Student: The target is a Roadblock/LAMTOR2 domain-containing protein from Myxococcota.

Target sequence: MQEILQRIVDRTPGAQGAILMGFDGIPVLQAEAPSPKVDIEAVAMEFSFRFIELVKAAEALELGTIHDVTIKTDAGVVIARVLSEDYFACVFLDDPAYLGKGRYVLRVESVELAAQL

Starting binder: GLLEEYLKLANDPGKFFEAMKILSKMSDEELREVAKYSPIARSHAETVREARREGFLDDLINP

Structure prediction before any mutation:
């Protein structure tokens, strides 16, 4: 799992960190860029409380499964992908120009992450 | 041509997968020329070549 998170960071220009976390806010593993601009654990934990509410809203509206969430802010982009009922993977990018690649890399690498859970 | 079509999309992150579709029709030699245009174009060309090598091209162009 550590190598997978490191690949996400290494292959995504602007990636500051990638983390595997439970929806309860409990981290599993993380990888960071050199001298990261954000604390990926803090970012993921804070948003995890909001992600579970989005899952519940989708269920209540009969929209089915949420697969991913993208949050663009002035400081960068949070990209999260749901791996199971219990876990998500999250990456923070400081350059929104690479958002598309970030979503692609996270989607592809998430298959292997989910398989190891 | 394909290069002109790609360049219209290259700097729009919201059109990443459309840009990948265009680049996926190019040869490795053509992708090396694309990579010279900007850091973003280099990242795009490398992404296509990585996807080809690793067997993820369909995932790249059919999101």
């Amino acid at each position: 799992m550590q190598e997978i998170l490191q690949r996400i960071v290494d292959r995504t220009p602007g990636a500051q960190g990638a983390i595997l976390m439970g929806f309860d806010g409990i981290p599993v593993l993380q990888a960071e860029a050199p001298s990261p601009k954000v604390d990926i654990e803090a970012v993921a934990m804070e948003f995890s409380f909001r992600f579970i509410e989005l899952v519940k809203a989708a269920e209540a509206l009969e929209l089915g499964t949420i697969h991913d969430v993208t949050i663009k802010t002035d400081a960068g982009v949070v990209i999260a992908r749901v791996l199971s009922e219990d876990y998500f993977a999250c990456v923070f990018l400081d350059d929104p120009a690479y958002l598309g690649k970030g979503r692609y890399v996270l989607r592809v690498e998430s298959v292997e992450l989910a398989a190891q859970l | 041509g394909l290069l002109e079509e790609y360049l219209k999309l290259a700097n729009d992150p919201g059109k990443f997968f459309e840009a990948m579709k265009i680049l996926s029709k190019m040869s490795d030699e053509e992708l090396r020329e694309v990579a010279k245009y900007s850091p973003i174009a280099r990242s795009h060309a490398e992404t296509v070549r990585e996807a080809r090598r690793e067997g993820f091209l369909d995932d790249l162009i059919n999101p």

All the structures and binding outcomes we discuss are computed predictions, not measurements.

What does the swap F17D do in the binder's second helix?

Tutor: It outperforms the starting design in silico and becomes the incumbent. Phe17 rests against the target's Tyr104, whereas Asp17 has no lasting contact with the target. That ring appears dispensable, though the contacts don't explain the gain.

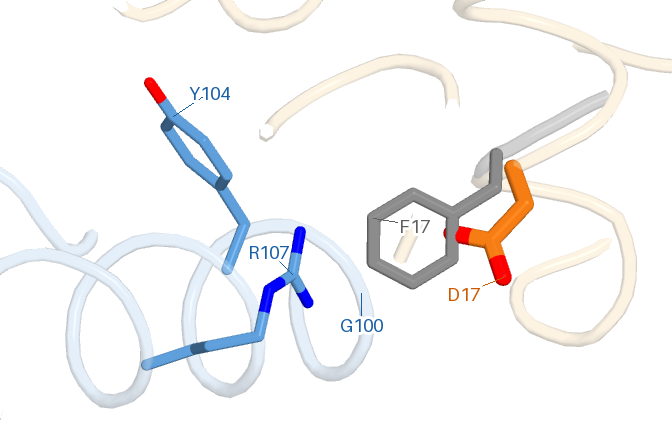
The F17D swap, with the old side chain in gray, the new one in orange, and target residues Gly100, Tyr104 and Arg107 in blue. Each close-up shows one of several predicted models, with close polar atoms joined by dashes; only those that persist from model to model count as bonds in the text.

Student: What about I40F, in the fourth helix?

Tutor: This design underperforms the incumbent by a wide margin in silico. Ile40 sits against the target's Tyr98, and with phenylalanine the binder has no reliable placement. The ring may be too bulky for that spot.

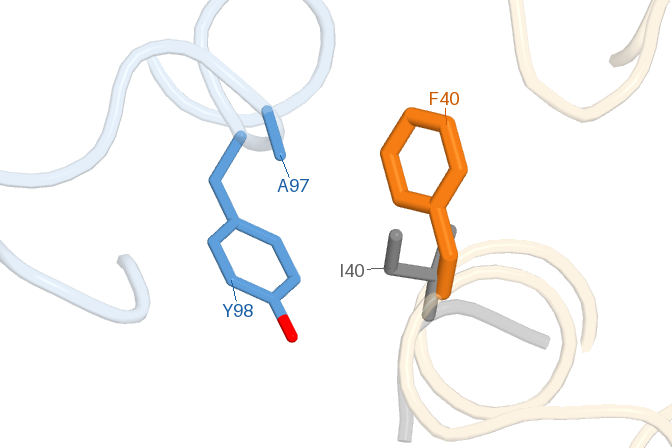
I40F beside the target's Ala97 and Tyr98.

Student: And L60F, in the fifth helix?

Tutor: In silico, it underperforms badly. Leu60 leans on the target's Tyr104, and the swap leaves the binding arrangement uncertain. Both side chains are hydrophobic, so leucine's size and shape probably matter.

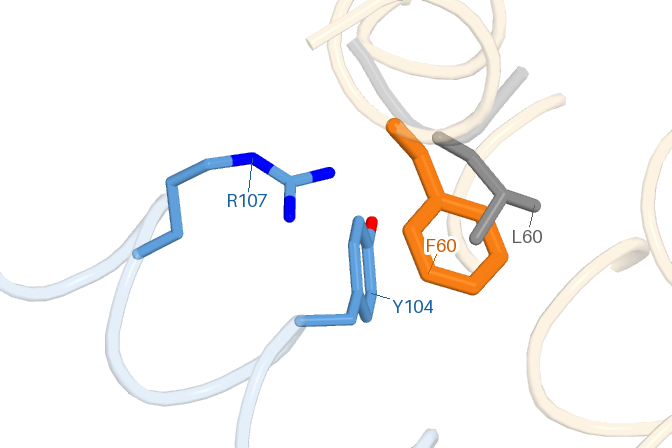
L60F laid onto the incumbent's pose, with target residues Tyr104 and Arg107.

Student: How does F16L fare, in the second helix?

Tutor: It heavily underperforms in silico. Phe16 lies across the target's Gly100, Lys101 and Tyr104, while the leucine design finds no convincing fit. Glycine leaves backbone exposed, which a broad, flat ring may cover better than leucine can.

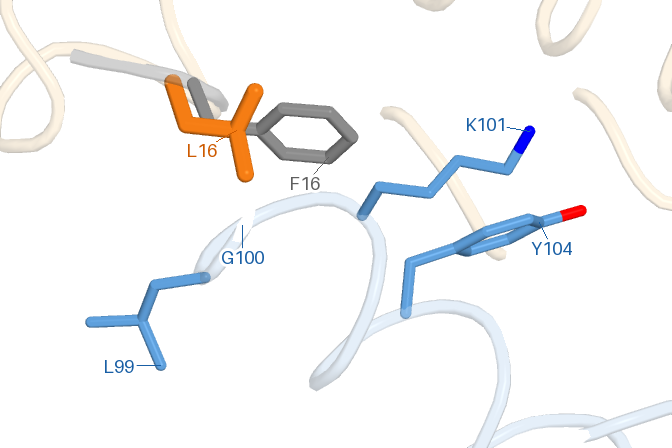
F16L overlaid on the incumbent's pose, near the target's Gly100, Lys101 and Tyr104.

Student: What if that position turns polar, with F16Q?

Tutor: That also underperforms by a lot in silico, with no dependable placement. Glutamine offers hydrogen bonds, but it presumably cannot replace the ring's nonpolar surface against the target's Tyr104 and the carbon chain of Lys101.

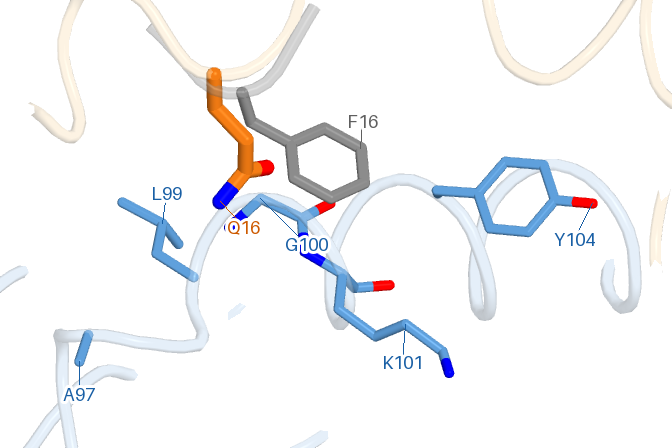
F16Q superimposed on the incumbent's pose, with target residues Gly100, Lys101 and Tyr104.

Student: What happens with E50Y, in the fourth helix?

Tutor: The design underperforms sharply in silico. Glu50 forms a salt bridge with the target's Lys101, which neutral tyrosine cannot do, and the modelled complex becomes uncertain. Either the lost charge or the added bulk could be responsible.

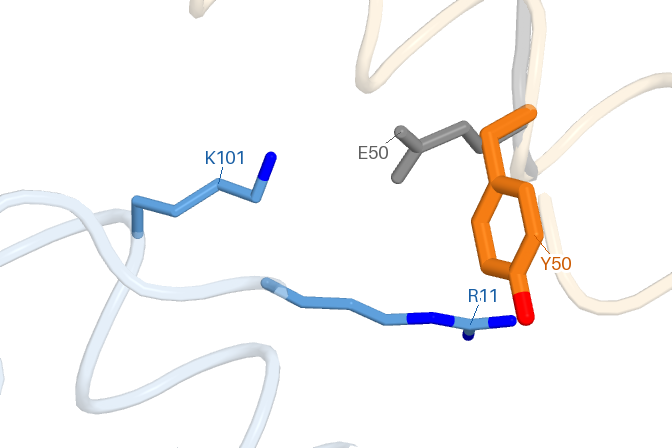
E50Y laid onto the incumbent's pose, beside the target's Arg11 and Lys101.

Student: And F56M, in the fifth helix?

Tutor: It underperforms in silico, so Phe56 stays. In the incumbent that ring only grazes the target's Tyr104, yet with methionine the binder has no clear placement. So faint a contact doesn't explain the loss.

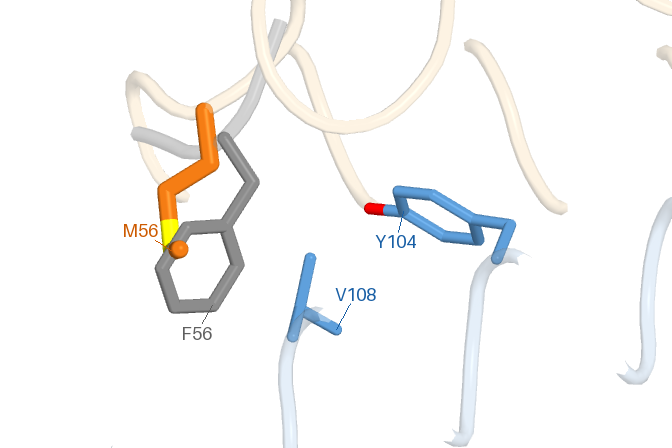
F56M overlaid on the incumbent's pose, with target residues Tyr104 and Val108.

Student: What does G14Y do, in the loop before the second helix?

Tutor: It outperforms the incumbent in silico and is carried forward with F17D. Gly14 has no side chain and no steady hold on the target, while Tyr14 reaches the target's Leu99. Covering that hydrophobic side chain with a ring plausibly extends the interface.

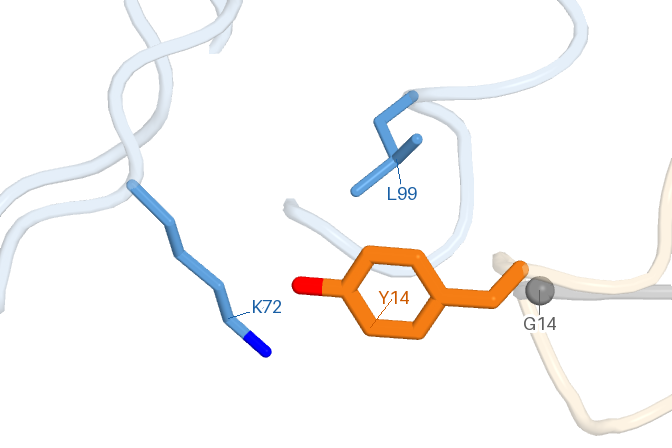
G14Y near the target's Lys72 and Leu99.

Student: How about D59E, in the fifth helix?

Tutor: In silico this design outperforms the incumbent and replaces it. Asp59 and Glu59 both make a backbone hydrogen bond with the target's Arg107. Glutamate keeps the charge and reaches one carbon farther, but the unchanged contact leaves the gain unexplained.

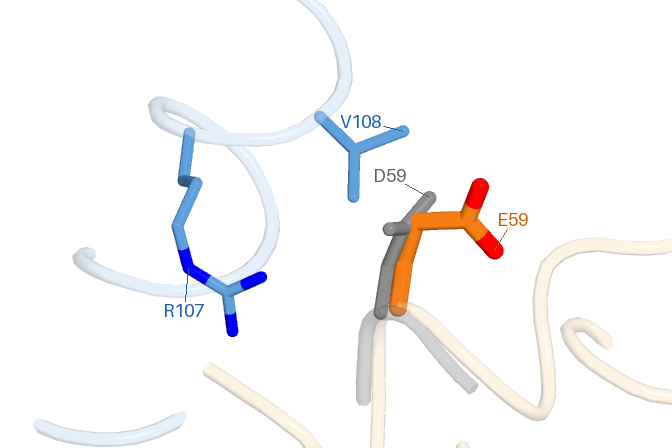
D59E alongside target residues Arg107 and Val108.

Student: And T47D, in the fourth helix?

Tutor: It underperforms severely in silico. Thr47 hydrogen-bonds to the target's Lys101 and nestles against both that lysine and Tyr104; with aspartate, no trustworthy arrangement emerges. An acid near lysine might seem attractive, but this snug site probably suits threonine's hydroxyl and methyl better than a charge that must shed water.

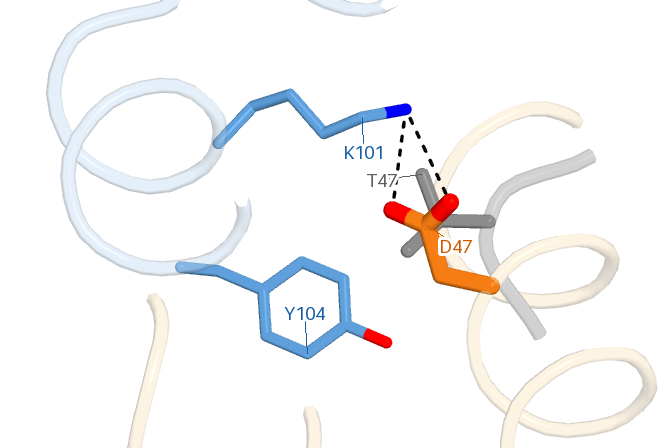
T47D beside the target's Lys101 and Tyr104.

Student: What comes of F56I, back in the fifth helix?

Tutor: This one outperforms in silico, and the swap is kept. In the design it replaces, Phe56 rests on the target's Val108, whereas Ile56 only brushes Val108 and Tyr104. Those contacts don't account for the gain. Since methionine lost ground in an earlier design, being smaller seems insufficient; isoleucine's branched shape may matter.

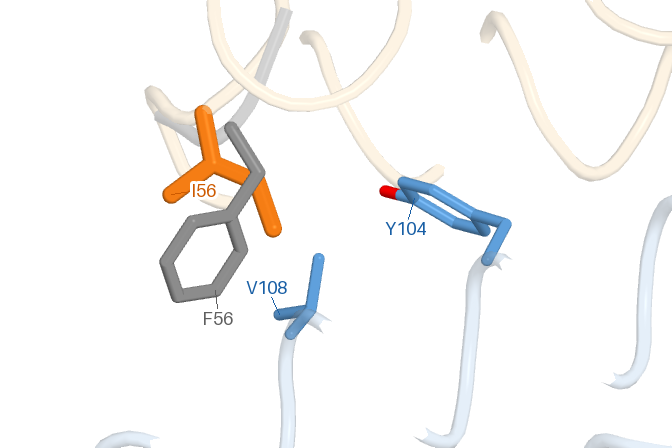
F56I with target residues Tyr104 and Val108.

Student: What about Y14K, in the loop?

Tutor: It underperforms the incumbent greatly in silico. The swap removes the ring that covers the target's Leu99, and the binder's position becomes doubtful. Lysine is probably a poorer partner for leucine, and the target's nearby Lys72 and Arg103 may repel it.

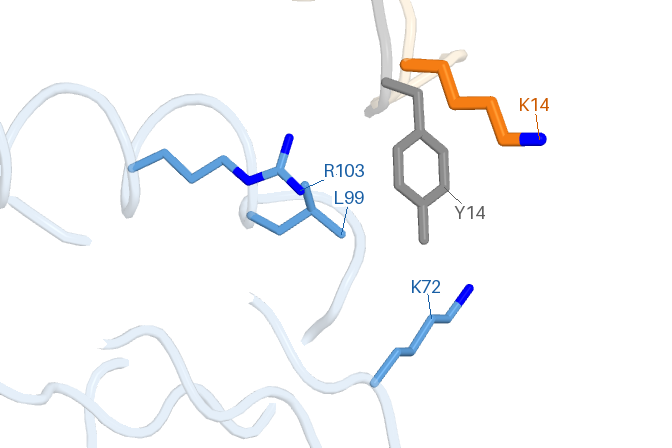
Y14K laid onto the incumbent's pose, near the target's Lys72, Leu99 and Arg103.

Student: And F16D, in the second helix?

Tutor: By a large margin, it underperforms in silico. Phe16 still spans the target's Gly100, Lys101 and Tyr104, and aspartate yields no credible fit. With hydrophobic, polar and acidic replacements all losing, the ring itself seems to be what this patch favors.

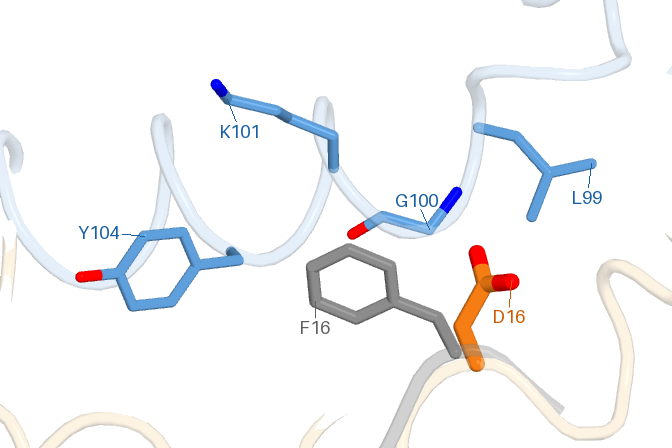
F16D superimposed on the incumbent's pose, with target residues Gly100, Lys101 and Tyr104.

Student: What does reversing a charge with E54R do, in the fourth helix?

Tutor: It runs about level with the incumbent in silico, so Glu54 stays. Glu54 makes a salt bridge with the target's Arg11. Arg54 puts a like charge near that arginine but pairs with the target's Glu109, so the changes may roughly cancel.

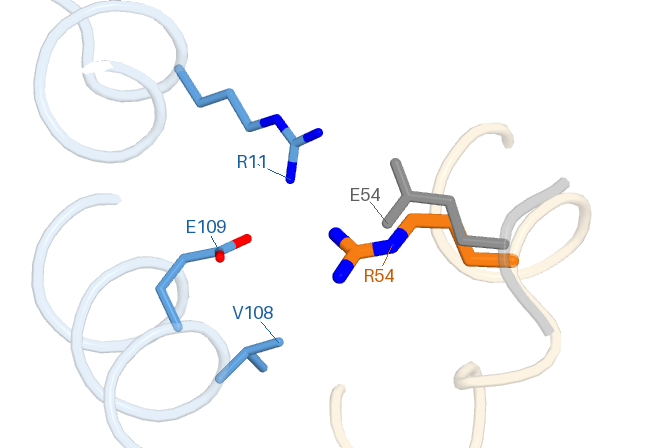
E54R among the target's Arg11, Val108 and Glu109.

Student: How does L60Y fare, in the fifth helix?

Tutor: It strongly underperforms in silico. Like Leu60, Tyr60 touches the target's Tyr104, and it also contacts Gly100 and hydrogen-bonds to that residue's backbone. But the binder shifts, and its Glu59 loses the backbone hydrogen bond with the target's Arg107. Together with L60F, this suggests that a ring here disturbs the wider fit, whatever it gains locally.

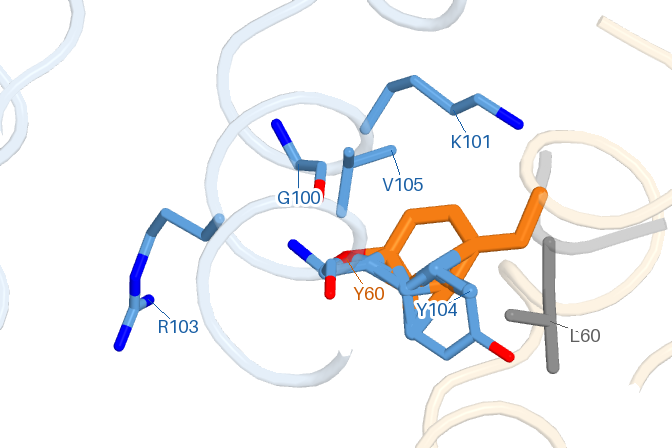
L60Y with the old binder laid onto the new pose, near target residues Gly100, Lys101 and Tyr104.

Student: And P13D, in the loop before the second helix?

Tutor: The design underperforms in silico and is dropped. Pro13 lies against the target's Ala97 and Leu99. Asp13 keeps both contacts and adds a salt bridge with the target's Lys72, so contacts alone don't explain the loss. Proline's rigidity may help hold the loop in shape.

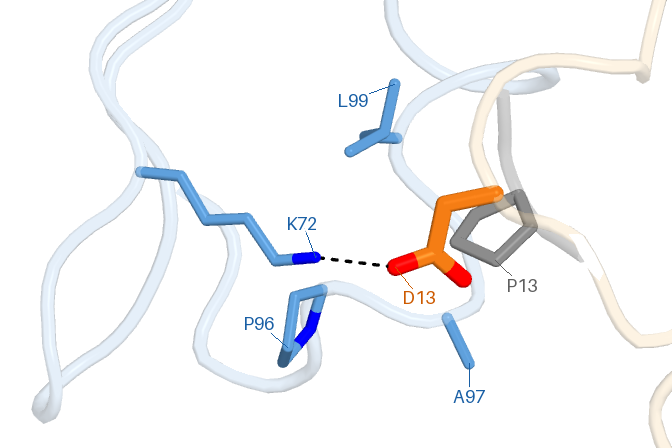
P13D beside the target's Lys72, Ala97 and Leu99.

Student: Which design is best overall?

Tutor: The one carrying F17D, G14Y, D59E and F56I. It far outperforms the start in silico, and its interface is predicted with confidence.

Final binder: GLLEEYLKLANDPYKFDEAMKILSKMSDEELREVAKYSPIARSHAETVREARREGILDELINP

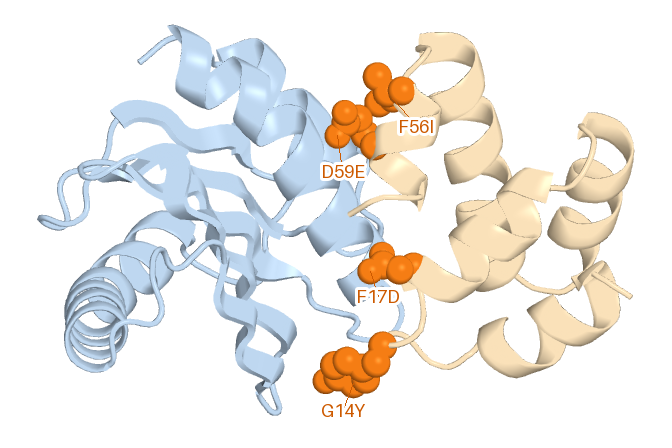
The whole final complex, with the target in pale blue, the binder in pale orange and the side chains changed from the start as orange spheres.

Student: So what does this target want from a binder?

Tutor: The predictions favor closely fitted, largely nonpolar cover of the target's surface from Ala97 to Tyr104. On the binder, that means an aromatic Phe16 over the target's Gly100, Lys101 and Tyr104, a small, neutral Thr47 hydrogen-bonding to Lys101, and an aliphatic Leu60 against Tyr104. The binder's Pro13, Tyr14, Ile40 and Ser43 together cover the target's Ala97, Tyr98 and Leu99, with proline preferred at 13, a ring at 14 and a branched aliphatic chain at 40.

Around that core, the binder's Glu59 keeps a backbone hydrogen bond with the target's Arg107, and Glu54 pairs with the target's Arg11, though arginine at 54 does about as well. The predictions also favor the binder's Asp17 and Ile56, for unclear reasons, and Glu50 over tyrosine, although its salt bridge is not among the final contacts.

They disfavor rings at binder positions 40 and 60, losing the ring at 16, lysine at 14, methionine at 56, and aspartate at 13 or 47. An extra hydrogen bond or salt bridge is not enough on its own to improve predicted binding.